Q: The target is a DUF3598 domain-containing protein from Alphaproteobacteria: MAQRFPVLARGSGRWIGTYTHLDPTGGLVDEHEVETDSEFPADGAADFRLRIHNRWRDGRESQIEPLADYRNDRLEWRERLVGWMNELDEQTVYLNFTYASDPSLRVCEMIQVSPDGMSRARTWHWFRDDRLFKVTLAREKRADA

The starting minibinder is: MKILEERAFEAADKFIEKYPELIKKLLENEEKKFEEKLYKSENVIISAIKTEGKLLLMIEVYDKKSKSSQEVSKKLEKQ

Modelled complex:
């Protein structure tokens, strides 16, 4: 599975950073710490696993673990998230998904992974009923680099 | 409509606002470790957990339509 997604494979593993959430005018909406860990599991539970752990300064925490399976020449989520991801070029992954609990909410995400796999940048565009209302900037470093 | 993470944090905030004396009693409890269920409905479970000197409010929400759940936590501190 990893051979089908060389950019995702190069950017896999554990990353620590921040999400900065902005409104469409550039105003700060929220900011918090994030840790992500992704892999192509050997155990067959899924074709791709992502763990996301969010931590806020006021002591809020959450964790989500969306699982994706290979279908239609892409990785697809079909449970908590509904959508897909695929690679656009040798550095770029594109993600497009909604939430099962709120289908009016859509996220488009771009991930760029450096050729050496040591740097990653991500942007999220959030739409409600097809209208942009929030942008997220993710700044991350490898956890053990 | 909201994603489950947001619903869970809202439930936590409403619970804290509604039961400030219960929160105070939990913070004043001198036991080193405990776990106590504080609230349960069809769609929401709220518990207090104390471990390693940290008091956490744990919130799990369930969405019947999507058949999915979300658990979040919030650390409670004295003001």
């Amino acid at each position: 599975m990893a051979q089908r997604f060389p950019v995702l494979a190069r950017g896999s593993g554990r990353w620590i950073g921040t999400y900065t959430h902005l409104d469409p005018t550039g105003g700060l909406v929220d900011e918090h710490e994030v840790e992500t860990d992704s892999e192509f599991p050997a155990d067959g539970a899924a074709d791709f696993r992502l763990r996301i752990h969010n931590r806020w300064r006021d002591g809020r925490e959450s964790q989500i673990e969306p699982l994706a399976d290979y279908r239609n020449d892409r990785l697809e989520w079909r449970e908590r998230l509904v959508g897909w991801m695929n690679e656009l070029d040798e550095q770029t992954v594109y993600l497009n998904f909604t939430y099962a609990s709120d289908p009016s909410l859509r996220v488009c995400e771009m991930i760029q992974v450096s050729p050496d796999g040591m740097s990653r940048a991500r942007t999220w565009h959030w739409f409600r009923d097809d209208r942009l209302f929030k942008v997220t900037l993710a700044r991350e470093k490898r956890a053990d680099a | 409509m909201k994603i489950l993470e947001e619903r869970a944090f809202e439930a936590a905030d409403k619970f804290i606002e509604k039961y400030p004396e219960l929160i105070k009693k939990l913070l004043e409890n001198e036991e080193k470790k405990f776990e106590e269920k504080l609230y349960k409905s069809e769609n929401v479970i709220i518990s207090a957990i104390k471990t390693e000197g940290k008091l956490l409010l744990m919130i799990e929400v369930y969405d019947k339509k999507s058949k999915s759940s979300q658990e979040v936590s919030k650390k409670l501190e004295k003001q």

A: All structures and binding effects here are computed, not measured.

Q: How would L56I and K67Q change the binder's engagement with the target?

A: Neither original residue, in binder strands 3 and 4, keeps steady contact with the target. The pair strengthens predicted engagement, so this variant becomes the template, the design that mutations build on. The new residues make no steady contact either, leaving the gain unexplained.

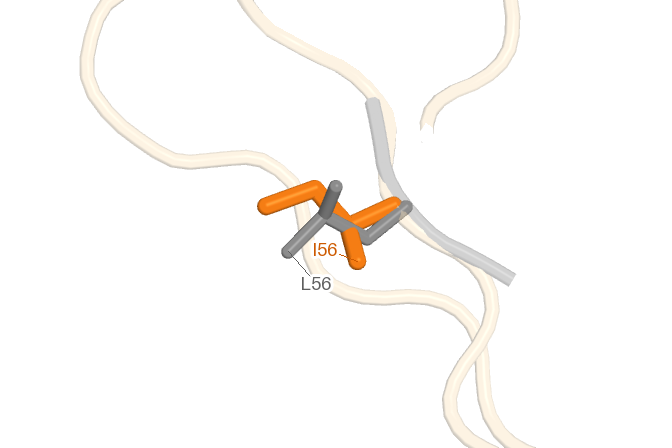
L56I, with the old side chain gray and the new one orange; target residues, blue in close-ups, are too distant to draw here. In every panel, a dashed line is a polar contact in that particular model; the description keeps to bonds found in a majority of the models.

Q: Rank I3Y, S73Q and K75R together against the template: which is predicted to bind more strongly?

A: Binder I3 rests on target Y99, while S73 and K75 in binder strand 4 form backbone hydrogen bonds with target E61 and G59. The template is predicted to bind far more strongly. Both bonds survive and Y3 also reaches target L105, though R75 stops packing against G59. No single mutation can be blamed.

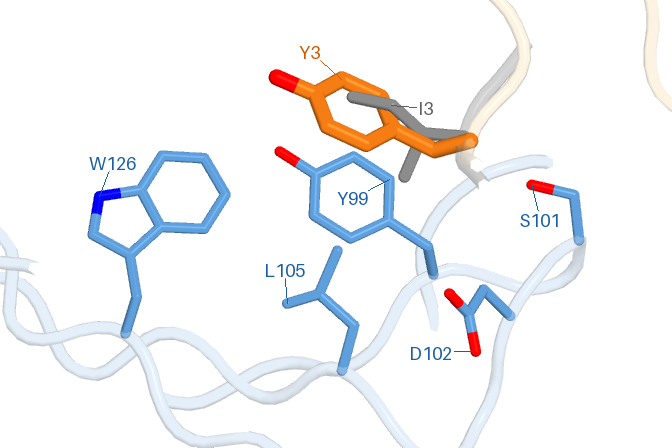
I3Y beside target Y99, S101, D102, L105 and W126.

Q: Do D63K, S68R and E71T give the target a stronger predicted partner?

A: The original residues only graze target S101, R80, S62 and Q63. The prediction is no, a far weaker one, with no reliable binding pose. All three mutations make the binder more positive, which may be unfavorable near target R80.

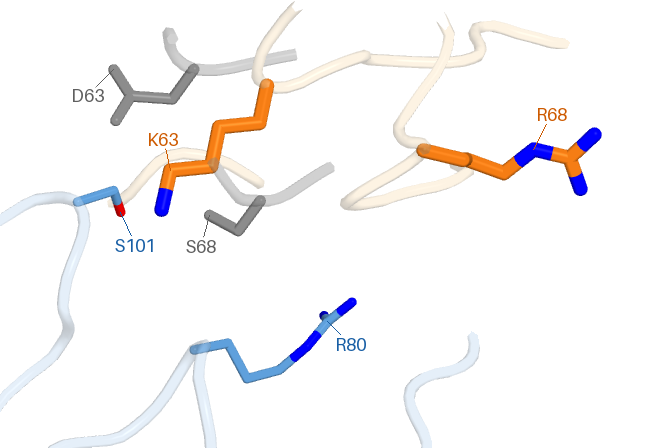
S68R and D63K overlaid on the template's pose, with target R80 and S101.

Q: Compare the K2Y, S66V variant with the template: which is expected to bind more tightly?

A: In the binder's loops, K2 brushes target S101 and D102, and S66 sits against target A100. The template is tighter, by a wide predicted margin. The variant cannot be placed with confidence, and the two effects cannot be separated.

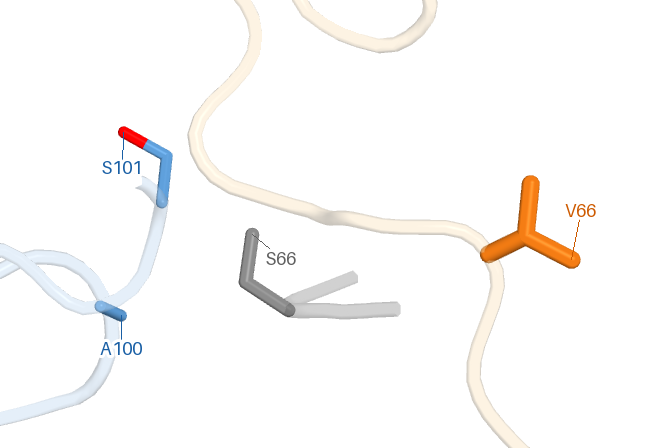
S66V overlaid on the template's pose, with target A100 and S101.

Q: What would F9M do to engagement?

A: F9, in binder helix 1, lies against target W56 and R60. The mutation greatly weakens predicted engagement, leaving no dependable pose. A flat aromatic ring probably suits the faces of tryptophan and arginine better than a flexible methionine does.

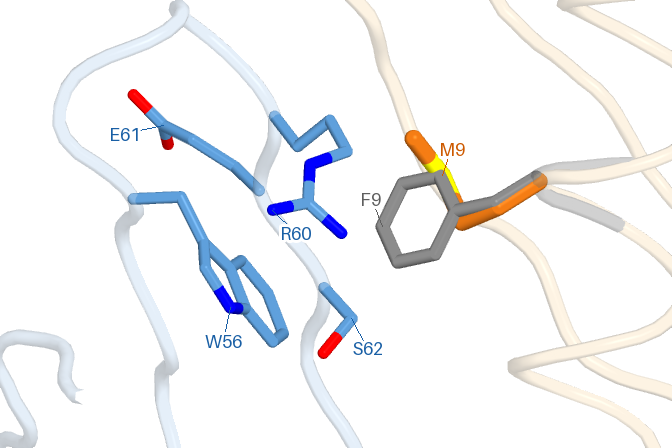
F9M overlaid on the template's pose, with target W56, R60, E61 and S62.

Q: Which ranks as the stronger predicted binder, the template or a variant with I3A, F9L and K75I?

A: Binder I3 touches target Y99, F9 meets target W56 and R60, and K75 pairs with target G59. The template is predicted to be far stronger. The variant has no clear pose. Losing the aromatic ring may contribute, but it is not isolated here.

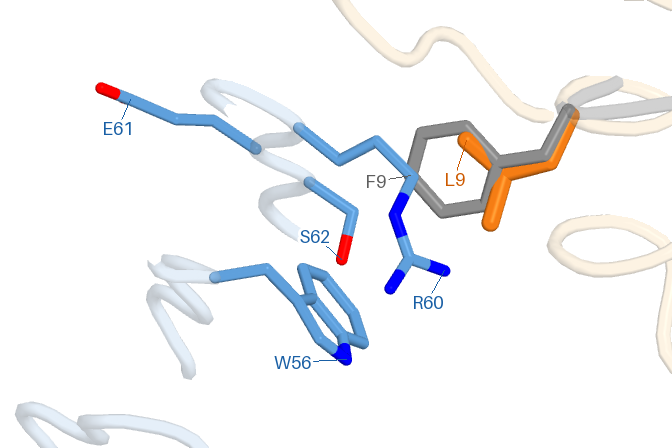
F9L overlaid on the template's pose, with target W56, R60, E61 and S62.

Q: Would E28N, M58H and E71Q be expected to make a stronger partner?

A: Binder E28 in helix 2 and M58 in strand 3 have no lasting target contact, and E71 only skims target S62 and Q63. Yes, the variant is predicted to be stronger, and it becomes the template. Q71 skims the same residues and the other two still make no steady contact, so contacts do not explain the gain.

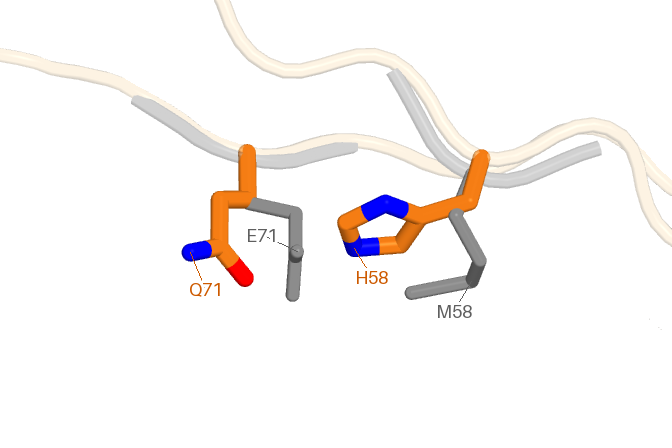
E71Q and M58H, with no target residue near enough to draw.

Q: Which has the tighter modelled binding, the S66Y variant or the template?

A: Binder S66 rests against target A100. The template is predicted to bind more tightly. Tyrosine keeps that contact and adds target S101, but its bulk may be awkward in this loop. Touching more of the target need not help.

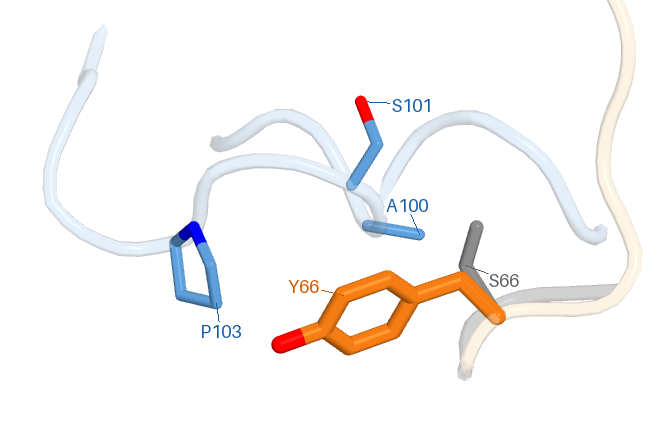
S66Y beside target A100, S101 and P103.

Q: How would V72K affect engagement?

A: V72, in binder strand 4, packs against target S62. Modelled engagement falls sharply, and no reliable pose emerges. Valine is compact and favors strands, whereas a long, charged lysine probably fits poorly where the two proteins meet.

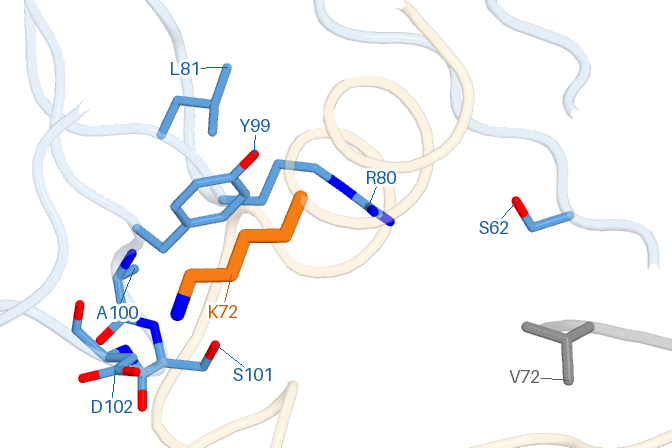
V72K overlaid on the template's pose, with target residues including S62, R80 and Y99.

Q: How does a variant with K2Y, S66A and K74I rank against the template?

A: Binder K2 grazes target S101 and D102, S66 meets target A100, and K74 lies along target R60. The template is expected to bind much more strongly. Y2 now contacts target Y99, A66 adds S101, and I74 only brushes target G59 and R60. Binder M1 gains target W56, but binder I3 loses Y99 and binder R7 loses its hydrogen bond to the S101 backbone. This suggests an unfavorable rearrangement of the binder's N-terminus.

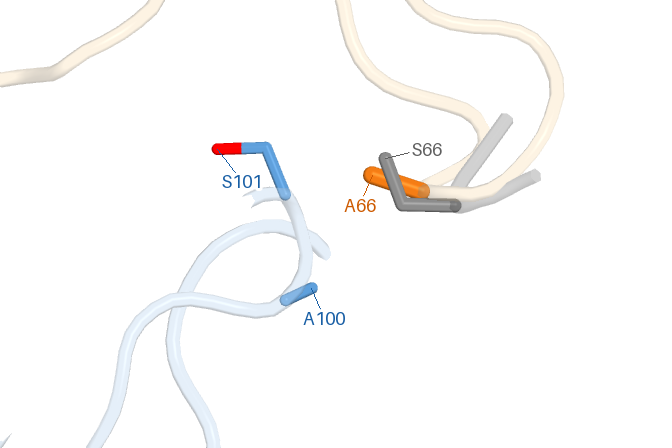
S66A beside target A100 and S101.

Q: Is K75D predicted to give the target a stronger partner?

A: Binder K75 sits against target G59, and their backbones share a hydrogen bond. Yes, the prediction is a stronger partner, which becomes the template. D75 keeps both contacts. Elsewhere, binder K54 gains a salt bridge with target E61, binder K74 hydrogen-bonds to the backbone of target D58, and binder K78 packs against D58. A negative charge may suit this stretch, which carries target R57 and R60, and help the neighbors settle.

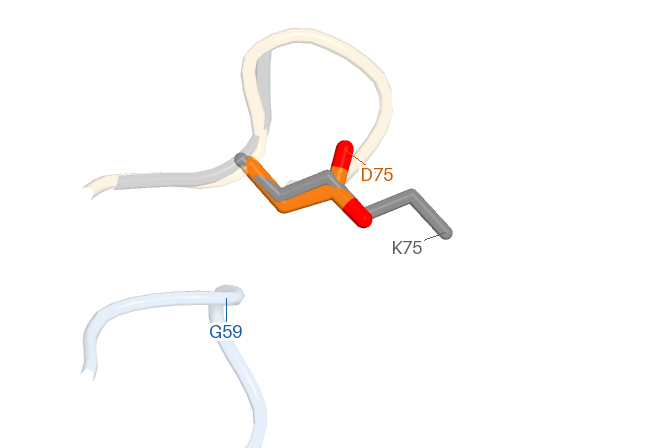
K75D beside target G59.

Q: Compare I3T, S69M and V72I together with the template: which is expected to hold the target more tightly?

A: Binder I3 and V72 touch target Y99 and S62, and the backbone of binder S69 bonds to target R80. The template holds far more tightly in the predictions. M69 and I72 keep their contacts, but T3 only grazes Y99 and its surroundings. Binder S68 gains a bond to R80, while binder R7 and K74 lose their hydrogen bonds and F9 loses target E61. Poorer hydrophobic packing at position 3 is one possible cause.

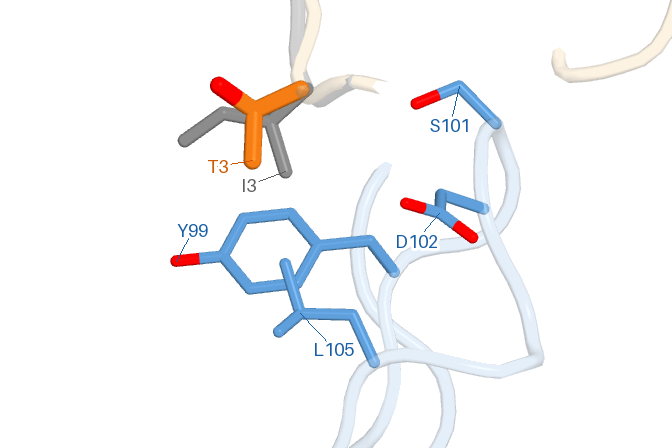
I3T beside target Y99, S101, D102 and L105.

Q: How would F9V with D75S change engagement?

A: Binder F9 lies across target W56, R60 and E61, and D75 pairs with target G59. Predicted engagement is much weaker, with no trustworthy pose. Valine may be too short to replace the ring, and the lost charge could also matter.

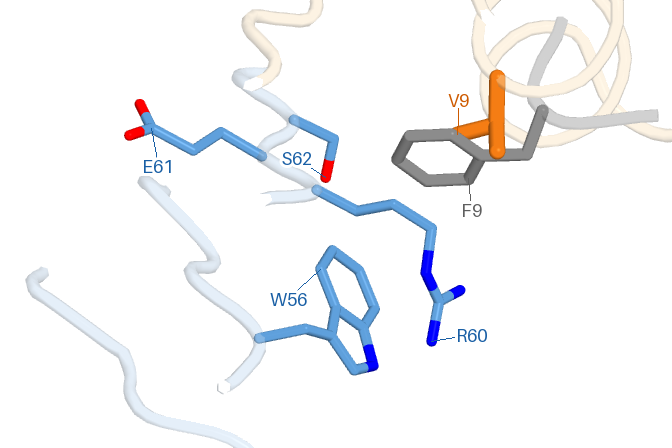
F9V with target W56, R60, E61 and S62.

Q: Rank E5V against the template: which is predicted to be stronger?

A: E5, in binder helix 1, touches target S62 and hydrogen-bonds to it. The template's computed binding is far stronger. The variant lacks a settled pose, plausibly because valine's side chain cannot make that bond and is less suited to a helix.

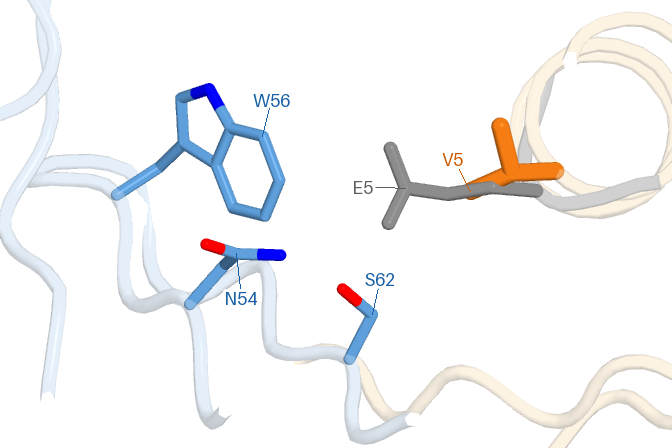
E5V overlaid on the template's pose, with target N54, W56 and S62.

Q: Is the Q79R variant expected to be a stronger partner?

A: Q79, at the binder's C-terminus, hardly reaches target D58. No, the two are predicted to be about equivalent, so the template stays. Arginine also just grazes D58; the chain end may be too mobile to hold a salt bridge.

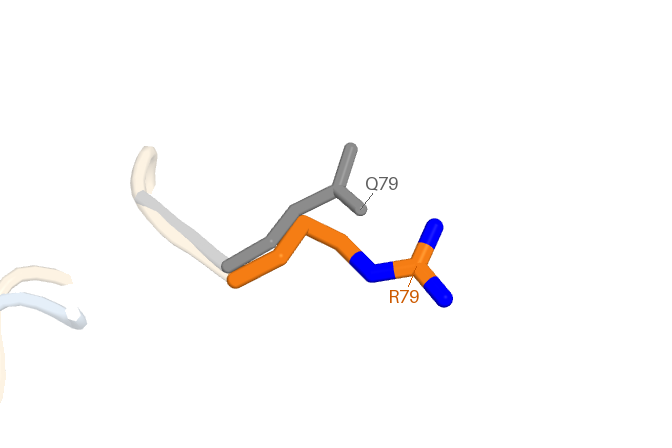
Q79R, with no target residue near enough to draw.

Q: Which is predicted to bind more tightly, the template or a variant with F9E, S66D and Q70I?

A: Binder F9 covers target W56, R60 and E61, S66 meets target A100, and Q70 hydrogen-bonds to target R80 and the Q63 backbone. The template is predicted to be far tighter. The variant's placement is uncertain. It gives up both an aromatic ring and a hydrogen-bonding amide, so there are several possible causes.

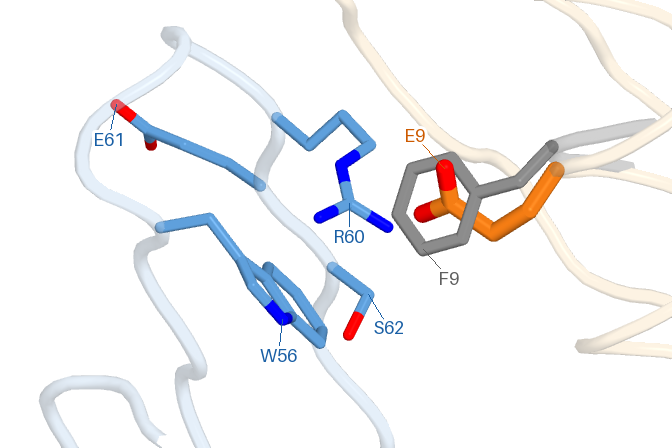
F9E overlaid on the template's pose, with target W56, R60, E61 and S62.

Q: What would F9W, S73A and K78M do to engagement?

A: Binder F9 covers that same patch, S73 pairs with the backbone of target E61, and K78 touches target D58 and G59. The mutations weaken predicted engagement. A73 keeps the backbone bond, but W9 loses target W56 and M78 loses D58. Binder K54's salt bridge also goes, as does a bond from binder M1's backbone to target R128. The larger ring may shift the fit, though its effect is not isolated.

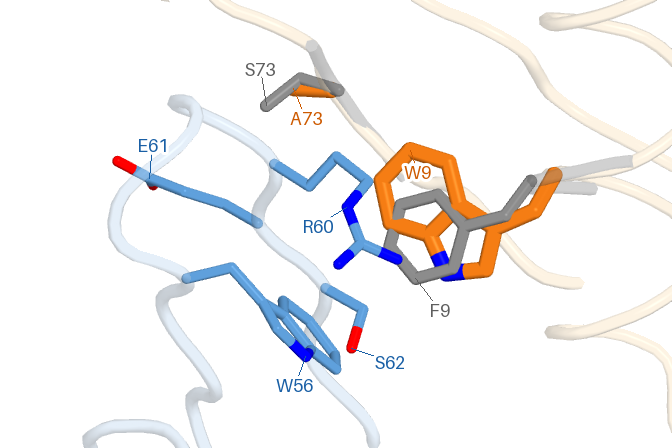
F9W and S73A beside target W56, R60, E61 and S62.

Q: Where does R7H with S69D rank against the template?

A: Binder R7 bonds to the backbone of target S101, and S69 bonds through its own backbone to target R80. The template ranks far higher in predicted binding, and the variant has no convincing pose. Histidine may lack arginine's reach, or aspartate may unsettle the strand.

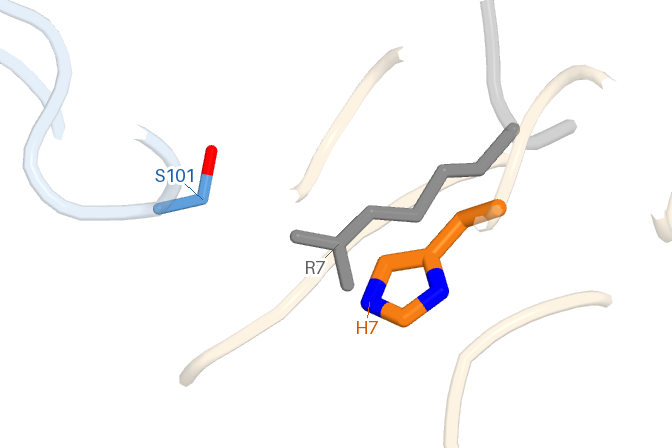
R7H overlaid on the template's pose, with target S101.

Q: Does F9E alone give the target a stronger predicted partner?

A: Binder F9 rests on target W56, R60 and E61. No, a far weaker one is predicted, without a reliable pose. Any attraction to R60 apparently cannot replace the ring's packing, and E61 may repel the new charge.

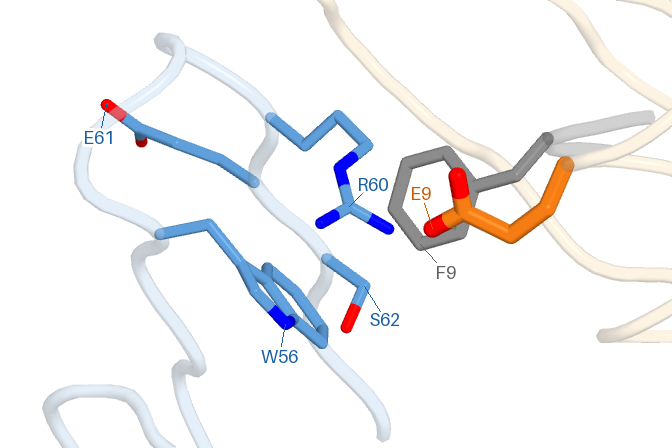
F9E alone overlaid on the template's pose, with target W56, R60, E61 and S62.

Q: Which design comes out best overall?

A: The one carrying E28N, L56I, M58H, K67Q, E71Q and K75D. Its predicted binding is far better than the starting design's, and its interface is modelled with confidence.

Its sequence is: MKILEERAFEAADKFIEKYPELIKKLLNNEEKKFEEKLYKSENVIISAIKTEGKLILHIEVYDKKSQSSQQVSKDLEKQ

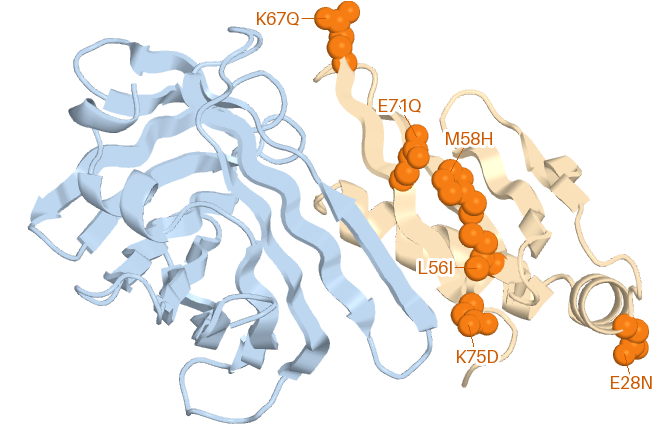
The final complex, with the target pale blue, the binder pale orange and the side chains changed from the start as orange spheres.

Q: What does this target want from a binder?

A: The predictions favor a binder strand paired with the target's, with the backbones of binder S73 and D75 bonded to target E61 and G59. Aspartate is preferred to lysine at position 75. Along that strand, compact V72 meets target S62, Q70's amide bonds to target Q63 and R80, and S69's backbone also bonds to R80.

On binder helix 1, they favor phenylalanine at position 9 against target W56, R60 and E61, and a hydrogen-bonding glutamate at position 5 facing target S62. Hydrophobic I3 on target Y99, R7 reaching target S101 and K54 pairing with target E61 support the modelled interface, though none is mutated alone.

They disfavor methionine or glutamate at binder position 9, valine at 5, lysine at 72 and tyrosine at 66. The predicted gains come from keeping the central side chains while changing positions that touch the target lightly, mainly through the backbone, or not at all.